# Shaping an antibody against cytochrome c oxidase assembly factor 6

The starting design is an antibody Fv that sits across helices and the N-terminal stretch of cytochrome c oxidase assembly factor 6, from Saccharomycetales.

Target: MGLFSKEKSPEAPNRSKREKCWESRDIYFKCLDRIDVVNPLDKNVQDKISKNCSKEDAQFQKDCVASWVKYFKEKRPFDIKKEKILREAAEQQANAKIEK

Starting design: VH: EVQLQESGPSLVKPSQTLSLTCSVTGDSVTRRIWSWIRKFPGNKLEYMGYIYPDGDAEYHPSLKSRISITRDTSKNQYYLQLNSVTTEDTATYYCASDDGTVWGAGTTVTVSS VL: DIVLTQSPATLSVTPGDSVSLSCRASQSVKRDLHWYQQKSHESPRLLIKYAVIKESGIPSRFSGSGSGTDFTLSINSVETEDFGMYFCQQSREWPSTFGGGTKLEIK

Predicted complex (target, then binder):
């Protein structure tokens, strides 16, 4: 999701379709994590994805409309960078407390 | 490169419907989550809602009974409709990308009799 | 809804001064706290996302810190173009909410 948005409440329309789409996304992205692929739209990794994560990619594309698939694939490199920066910031804060 | 521009009336009478258009250039309206935010007199900002890449929308709970956010992919636009307005809806209305990186210039709407 | 309280409401400074703007959340937002600048007659400009990540193109004199409920935007050596309004925004819980703003003005 973006900076402003949050997942809808359980009773919102289309929640079950989005939950299935987002679950299949997570399975596919976990596969990409295992093969160290950050940007699934990079031309240089397409063979690697096809060999190792083709079933997960196919299920993701089946469960999500094309606009969601494109959105999530484009967002993944940013999300990985964000999590790395925040993890490093938390480690620095914890280390400073220990040294006191 | 991505640009947003709001358009619509600057004056709306109480009880009427406020309708605004956001025109998107440099990106597809289906490639991002797009938002409507308003700024009241006195510099108070309110996040009104957003529209997903699949066309589904989320709304601020206080507005849910009278707000609609929709889109037209062939025109590359998304819309705000706010029903039954009162003078308390007087504000500057912005369209924005949901990651906060792109904003329209804003359009001031006055609700007055 | 999560209330964000910004202080001070107005901060009067001379160019070259260093300042800190405060944003306090009514409950933990972890690091889901973002800072915007809005100058007169302009739209908001994202400065800092996720409490500490500077947006591309934002000058190095801007920095953010904090987590949980207490957050700070720091401007090291204020420049004349920095005067205007500053807002914090949380994206931890829907609805996303904004602080009331801090006006940074020339002394």
């Amino acid at each position: 999701m973006g900076l402003f948005s949050k997942e809808k409440s359980p009773e919102a329309p289309n929640r079950s379709k989005r939950e299935k789409c987002w679950e299949s996304r997570d399975i596919y992205f976990k596969c990409l994590d295992r093969i160290d692929v950050v940007n699934p739209l990079d031309k240089n990794v397409q063979d690697k994805i096809s060999k190792n994560c083709s079933k997960e990619d196919a299920q993701f594309q089946k469960d999500c409309v094309a606009s969601w698939v494109k959105y999530f694939k484009e967002k993944r490199p940013f999300d990985i960078k964000k999590e790395k920066i925040l993890r490093e910031a938390a480690e620095q804060q914890a280390n400073a407390k220990i040294e006191k | 490169e991505v640009q947003l521009q709001e358009s619509g009336p600057s004056l709306v009478k109480p009880s009427q419907t406020l309708s605004l258009t956001c025109s998107v250039t440099g990106d597809s309206v289906t490639r991002r989550i797009w938002s409507w935010i308003r700024k009241f007199p006195g510099n108070k900002l309110e996040y009104m809602g957003y529209i997903y890449p699949d066309g589904d929308a989320e709304y601020h709970p206080s507005l849910k009974s009278r707000i609609s956010i929709t889109r037209d992919t062939s025109k590359n636009q998304y819309y705000l409709q706010l029903n039954s307005v009162t003078t308390e809806d007087t504000a500057t209305y912005y369209c924005a990308s949901d990651d906060g990186t792109v904003w329209g210039a804003g359009t001031t709407v006055t609700v007055s009799s | 809804d999560i209330v964000l309280t910004q202080s001070p409401a107005t901060l009067s400074v001379t160019p070259g001064d260093s300042v800190s703007l405060s944003c306090r959340a009514s409950q933990s937002v972890k690091r889901d706290l973002h800072w915007y600048q809005q100058k007169s007659h302009e739209s908001p400009r994202l400065l800092i996302k996720y409490a500490v990540i500077k947006e591309s193109g934002i000058p190095s004199r801007f920095s953010g810190s904090g987590s949980g409920t207490d957050f700070t935007l720091s401007i090291n050596s204020v420049e004349t173009e920095d005067f205007g309004m500053y807002f914090c925004q949380q994206s931890r819980e829907w609805p996303s909410t904004f602080g009331g703003g801090t006006k940074l003005e020339i002394k």

All structures and outcomes here are computed, and none is confirmed by experiment. The prefixes H: and L: mark the binder's heavy and light chains, each numbered sequentially; unprefixed residues are the target's.

CDR-H2 gathers around Ser67, Trp68 and Tyr71, with H:Asp56 forming a salt bridge to Arg18. The light chain lies against the helix carrying Lys82, Ile85 and Leu86. Both chains meet the N-terminal Leu3 and Phe4. Each mutant is built on and compared with the best design so far, called the reference.

## 1. H:Arg31

This mutant puts phenylalanine in place of H:Arg31 in CDR-H1. The arginine forms a salt bridge with Glu74 but lies against the similarly charged Lys70.

Predicted engagement with the target intensifies, and the mutant becomes the reference. The ring rests on Ser67 and Lys70, and in a shifted pose H:Asp54 pairs with Arg18. Relief of charge repulsion probably outweighs the lost bridge to Glu74.

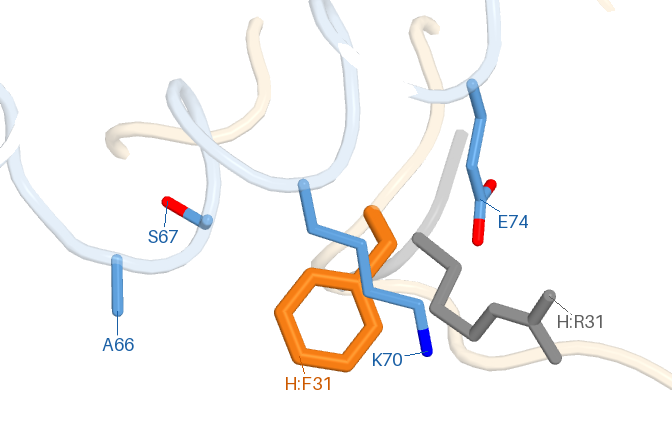
Phenylalanine (orange) in place of H:Arg31 (gray), with the target's Ser67, Lys70 and Glu74 in blue. In every panel, a dashed line is a polar contact in that particular model; the description keeps to bonds found in a majority of the models.

## 2. H:Glu58

Alanine goes in place of H:Glu58, a CDR-H2 residue that only grazes Arg18.

Predicted binding turns sharply downward, and the reference stands. No reliable pose emerges, and the glutamate's slight contact does not explain so large a loss.

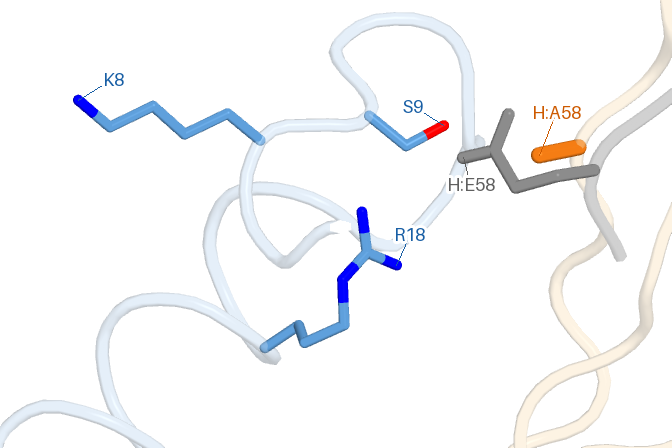
Alanine in place of H:Glu58, with Lys8, Ser9 and Arg18.

## 3. L:Arg31 and L:Arg92

Tyrosine goes in place of L:Arg31 in CDR-L1, and glutamate in place of L:Arg92 in CDR-L3. The first arginine brushes Leu86 and Gln93; the second has no lasting contact.

The binder is predicted to be better able to bind, and both edits are kept. The tyrosine lies on Leu86 and hydrogen-bonds to Gln93, while the glutamate makes a salt bridge and a backbone hydrogen bond with Lys6. Better packing, complementary charge or both could account for the gain.

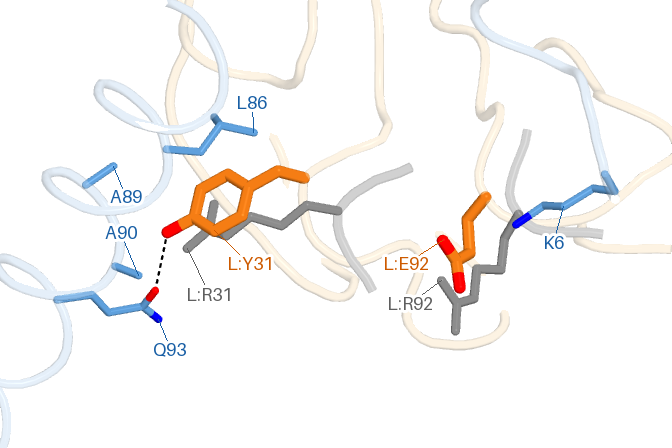
Tyrosine in place of L:Arg31 and glutamate in place of L:Arg92, with Lys6, Leu86 and Gln93.

## 4. H:Tyr50

Leucine stands in place of H:Tyr50, which touches Ser5 from CDR-H2.

The modelled complex is about as tight as before, so the reference stays. The leucine finds no steady partner and H:Phe31 leaves Ser67, suggesting that neither lost contact contributes much.

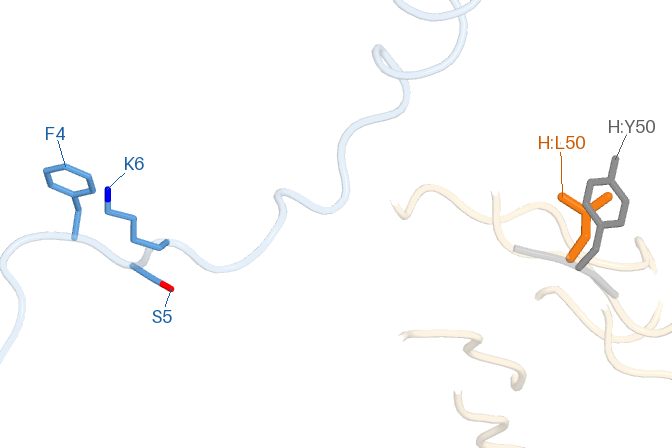
Leucine in place of H:Tyr50, with Phe4, Ser5 and Lys6.

## 5. L:Ser96

The edit is glycine in place of L:Ser96, a CDR-L3 residue with no consistent target contact in the reference.

Predicted engagement remains steady, and the edit is dropped. Glycine makes no regular contact either, so the side chain seems dispensable.

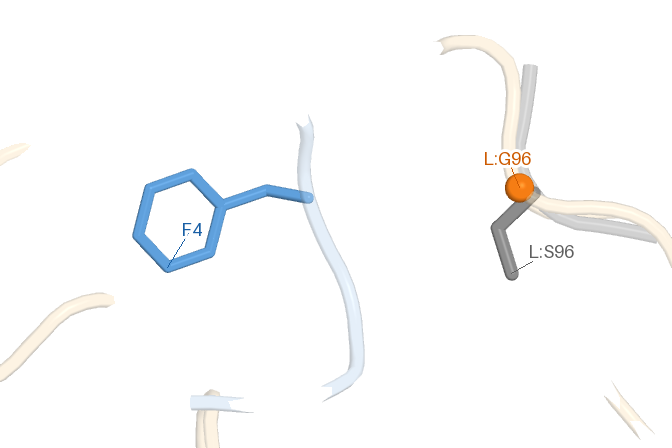
Glycine in place of L:Ser96, with Phe4.

## 6. H:Tyr52

Leucine goes in place of H:Tyr52, whose ring reaches Ser5, Arg18 and Trp68 from CDR-H2.

The direction of predicted binding is upward, and this becomes the reference. Leucine keeps only the Trp68 contact, while H:Asp98 gains a backbone hydrogen bond with Phe4. A smaller hydrophobic group may fit the indole without crowding its neighbours.

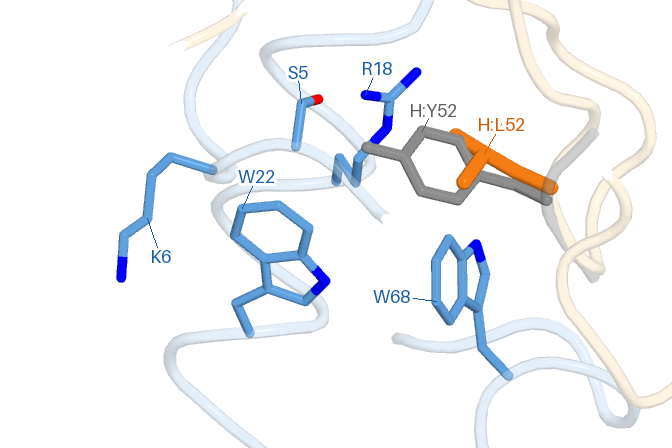
Leucine in place of H:Tyr52, with Ser5, Arg18 and Trp68.

## 7. H:Asp99 and L:Ser91

This mutant has glutamate in place of H:Asp99 in CDR-H3 and aspartate in place of L:Ser91 in CDR-L3. H:Asp99 touches Met1, and the serine skims Gly2 through Lys6.

The binder is expected to be about as able to bind, and neither edit is kept. In a shifted pose, the glutamate meets Phe4 and pairs with Lys75 but approaches the negative Asp79. The new aspartate hydrogen-bonds to the Gly2 backbone, while H:Asp98 releases Leu3 and Phe4. Gains and losses plausibly cancel.

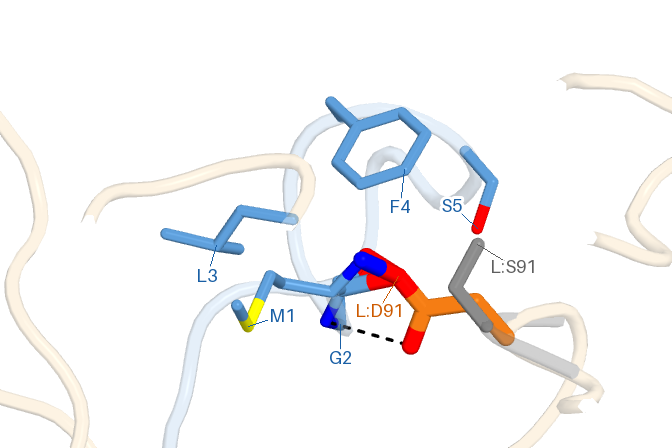
Aspartate in place of L:Ser91, with Met1 through Ser5.

## 8. H:Asp54, H:Asp56, L:Tyr50 and L:Glu92

The edits are arginine in place of H:Asp54, glycine in place of H:Asp56, tryptophan in place of L:Tyr50 and serine in place of L:Glu92. H:Asp54 hydrogen-bonds to Trp68, H:Asp56 pairs with Arg18, and L:Glu92 pairs with Lys6. The tyrosine covers Met1, Phe78, Lys82 and Leu86.

The complex is predicted to be far weaker, and the reference stands. There is no dependable pose to inspect. Removing acids and adding arginine near a basic surface is a likely cause, though no single edit can be blamed.

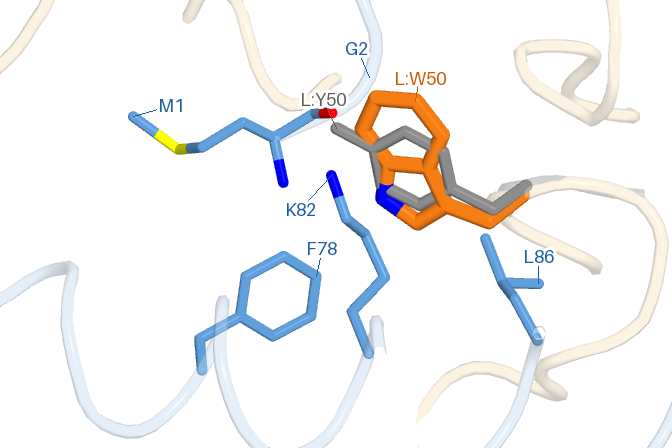
Tryptophan in place of L:Tyr50, laid onto the reference pose, with Phe78, Lys82 and Leu86.

## 9. H:Tyr50

Leucine again goes in place of H:Tyr50, now alongside H:Leu52. The tyrosine still touches Ser5.

Modelled engagement holds steady, and the reference is unchanged. This time the leucine reaches Phe4, apparently an even trade.

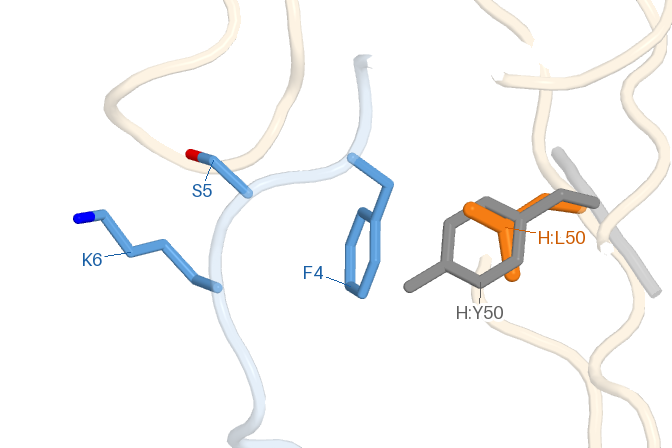
Leucine in place of H:Tyr50, with Phe4, Ser5 and Lys6.

## 10. L:Tyr50

Serine goes in place of L:Tyr50, the CDR-L2 ring spanning Met1, Phe78, Lys82 and Leu86.

Predicted binding moves in neither direction, and the tyrosine stays. Serine retains only Leu86, so the ring's broad contact seems to add little.

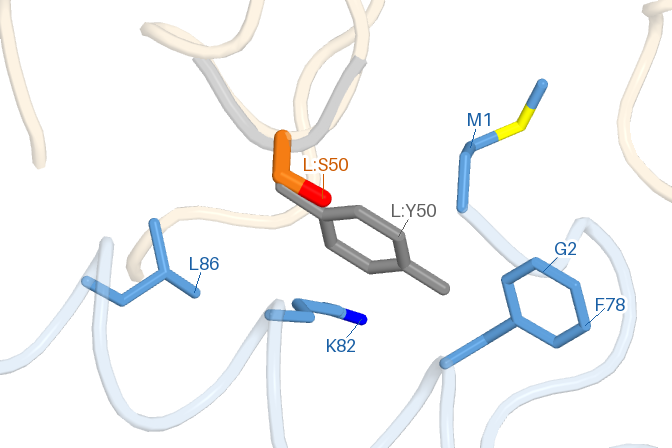
Serine in place of L:Tyr50, with Met1, Phe78, Lys82 and Leu86.

## 11. H:Pro53, H:Ser97, H:Gly100 and L:Glu92

Here phenylalanine goes in place of H:Pro53, glutamine in place of H:Ser97, serine in place of H:Gly100 and aspartate in place of L:Glu92. The proline nestles among Ser67, Trp68 and Tyr71, with a backbone hydrogen bond to Ser67. The two CDR-H3 residues graze Leu3, and the glutamate pairs with Lys6.

The binder is predicted to be far less able to bind, and the edits are discarded. The aspartate preserves the Lys6 salt bridge, but phenylalanine touches only Trp68, and the new CDR-H3 residues lack steady partners. H:Ile33 also loses Tyr71, and H:Asp54 loses Trp68. The bulky ring may pry CDR-H2 away, although its effect is not isolated.

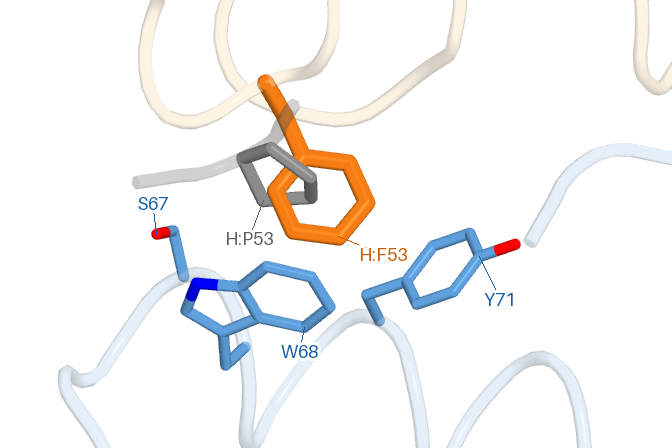
Phenylalanine in place of H:Pro53, with Ser67, Trp68 and Tyr71.

## 12. H:Glu58

Lysine in place of H:Glu58 reverses the charge of a residue that now just brushes Ser9.

The modelled complex is far weaker, so the glutamate stays. Lysine scarcely reaches Glu7, the pose shifts, and H:Asp98 loses Leu3 and Phe4. Since alanine also fares badly, the acid itself probably matters, perhaps by complementing the basic region around Lys8 and Arg18.

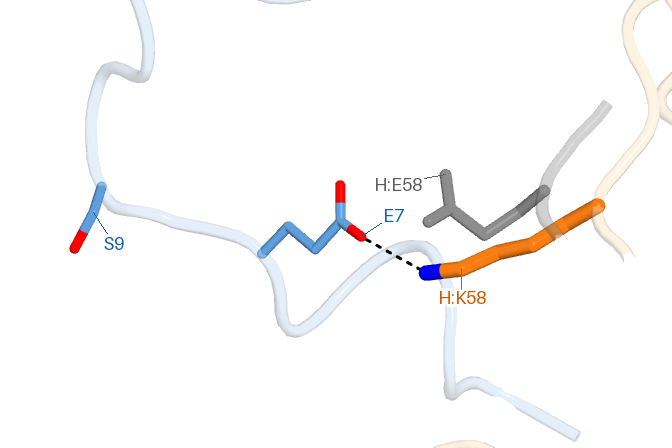
Lysine in place of H:Glu58, with Glu7 and Ser9.

## 13. L:Ile53 and L:Ser91

Leucine goes in place of L:Ile53 in CDR-L2, and threonine in place of L:Ser91. The isoleucine rests on Lys82 and Ile85, while the serine skims the N-terminal stretch.

Predicted engagement fades, and neither edit is kept. Leucine holds Ile85 but loses Lys82. Threonine presses on Leu3 and Phe4, whose backbone hydrogen bonds to H:Asp98 disappear. Those bonds also vanish without penalty in mutant 7, so the contacts leave the cause uncertain.

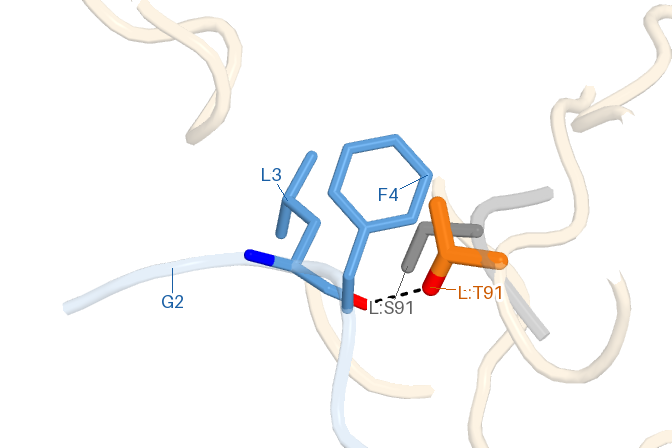
Threonine in place of L:Ser91, with Gly2, Leu3 and Phe4.

## 14. L:Lys49 and L:Tyr50

This mutant has glutamine in place of L:Lys49, a framework residue touching Phe78, and valine in place of L:Tyr50, which covers Met1, Phe78, Lys82 and Leu86.

Predicted binding shows no clear direction, and the reference stands. Glutamine hydrogen-bonds to Lys82, valine keeps only Leu86, and L:Glu92 loses its salt bridge. New bonds, including one from H:Asp56 to the Asn14 backbone, may offset the losses.

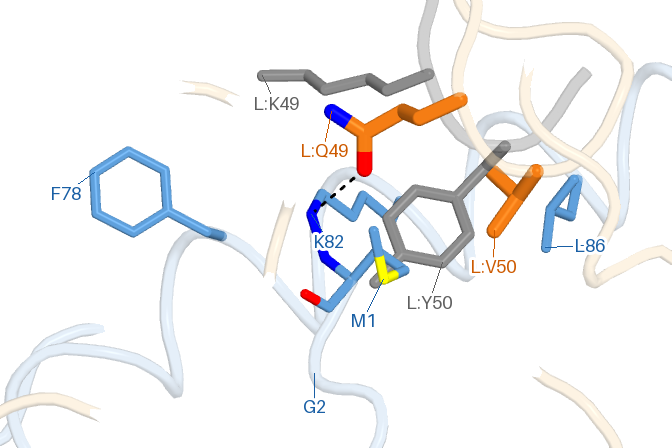
Glutamine in place of L:Lys49 and valine in place of L:Tyr50, with Phe78, Lys82 and Leu86.

## 15. L:His34

Aspartate goes in place of L:His34, which hydrogen-bonds to the Gly2 backbone from CDR-L1.

The binder is expected to bind about as well, and the histidine stays. Aspartate has no stable contact, and as the pose shifts, H:Asp98 releases Leu3 and Phe4 while H:Asp56 gains Ala12 and Asn14. The N-terminal stretch seems to allow several comparable arrangements.

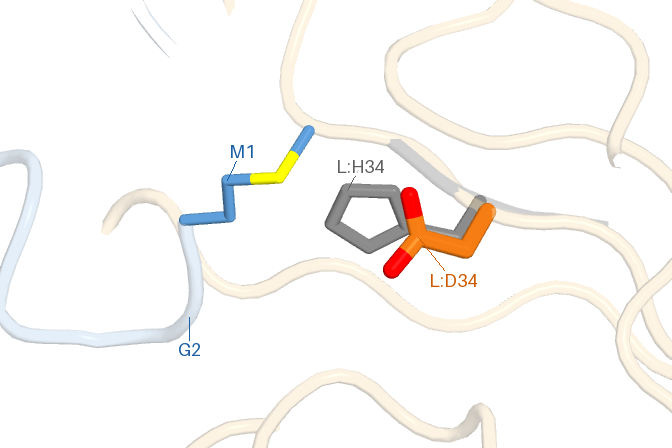
Aspartate in place of L:His34, with Met1 and Gly2.

## 16. H:Tyr50, L:Lys49, L:Ile53 and L:Trp94

The edits are leucine in place of H:Tyr50, asparagine in place of L:Lys49, methionine in place of L:Ile53 and phenylalanine in place of L:Trp94 in CDR-L3. Both old aromatics touch Ser5, the lysine touches Phe78, and the isoleucine meets Lys82 and Ile85.

The modelled complex is tighter, and all four edits enter the reference. In a shifted pose, H:Leu50 and L:Phe94 both lie against Phe4, while H:Asp98 gives up Leu3 and Phe4. Methionine spans Phe78, Lys82 and Ile85, and asparagine only grazes Phe78. Better hydrophobic packing is a plausible cause. The leucine is neutral alone, so the gain presumably needs at least one of the other edits.

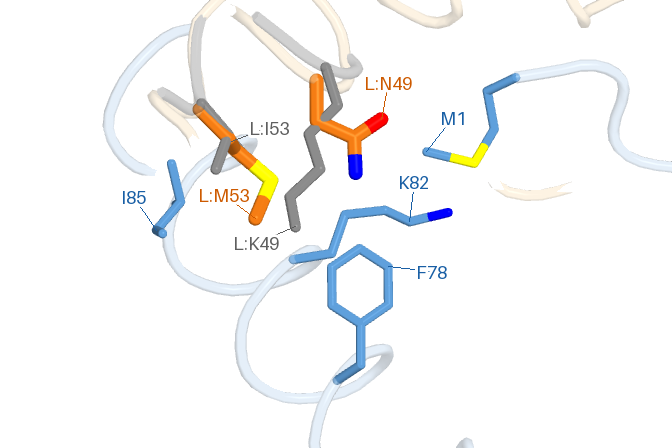
Methionine in place of L:Ile53 and asparagine in place of L:Lys49, with Phe78, Lys82 and Ile85.

## 17. H:Phe31

Isoleucine goes in place of H:Phe31, which rests on Ser67 and Lys70.

Predicted engagement remains steady, and phenylalanine stays. Isoleucine keeps only Lys70, suggesting that an aromatic ring is optional.

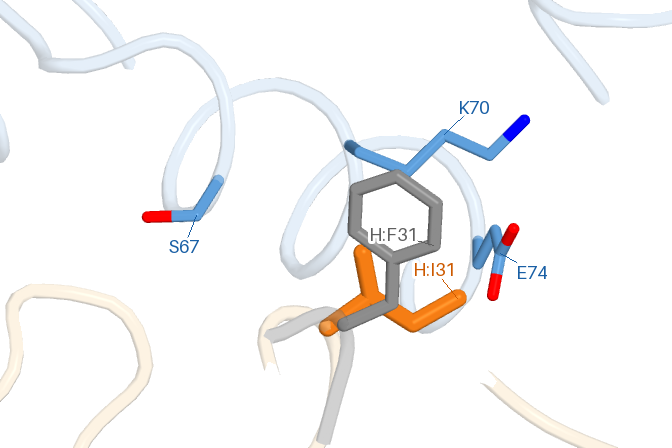
Isoleucine in place of H:Phe31, with Ser67, Lys70 and Glu74.

## 18. H:Phe31

Threonine in place of H:Phe31 puts a small polar group where the ring meets Ser67 and Lys70.

Predicted binding stays level, and the reference stands. Threonine also keeps Lys70. Three different uncharged residues perform alike, supporting the inference that the arginine's charge is the liability.

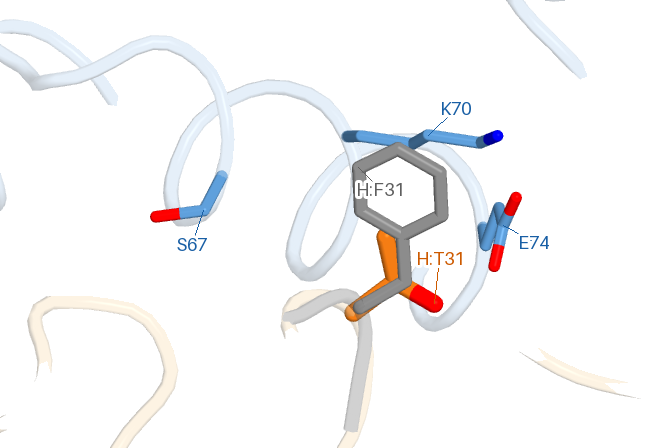
Threonine in place of H:Phe31, with Ser67, Lys70 and Glu74.

## What this target wants

The best design is mutant 16, which carries forward mutants 1, 3 and 6 and is predicted to bind far better than the start, with a confidently modelled interface.

Final design: VH: EVQLQESGPSLVKPSQTLSLTCSVTGDSVTFRIWSWIRKFPGNKLEYMGLILPDGDAEYHPSLKSRISITRDTSKNQYYLQLNSVTTEDTATYYCASDDGTVWGAGTTVTVSS VL: DIVLTQSPATLSVTPGDSVSLSCRASQSVKYDLHWYQQKSHESPRLLINYAVMKESGIPSRFSGSGSGTDFTLSINSVETEDFGMYFCQQSEEFPSTFGGGTKLEIK

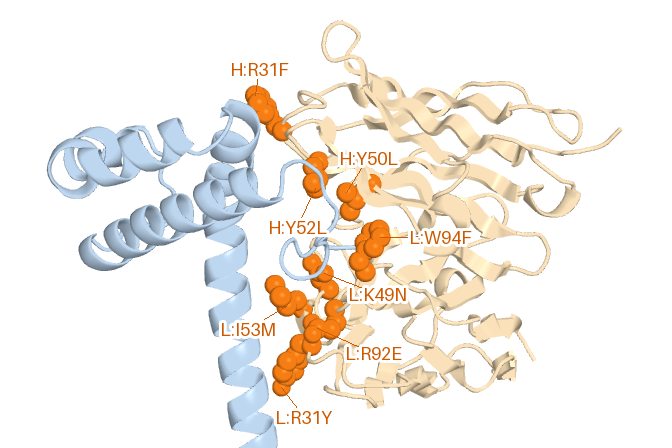
The final complex, with the target pale blue, the binder pale orange and side chains that differ from the start as orange spheres.

Around Ser67, Trp68 and Tyr71, the predictions favor compact hydrophobic residues: H:Ile33, H:Leu52 and H:Pro53. Beside Lys70, they favor an uncharged residue at H:31. Acids suit the basic surfaces, with H:Asp54 and H:Asp56 facing Arg18 and H:Glu58 hydrogen-bonding to Ser9. L:Glu92 is retained too, though its Lys6 salt bridge is not evident in the final pose.

The favored design also supplies nonpolar partners: H:Leu50 and L:Phe94 for Phe4, L:Met53 for Phe78 and Ile85, and L:Tyr31 for Leu86, with a hydrogen bond to Gln93. Positions L:34, L:50 and L:96 tolerate smaller residues.

The predictions argue most directly against losing the acid at H:58. From combined edits, they also caution against stripping the other CDR-H2 acids, adding bulk at H:53, or pairing leucine at L:53 with threonine at L:91.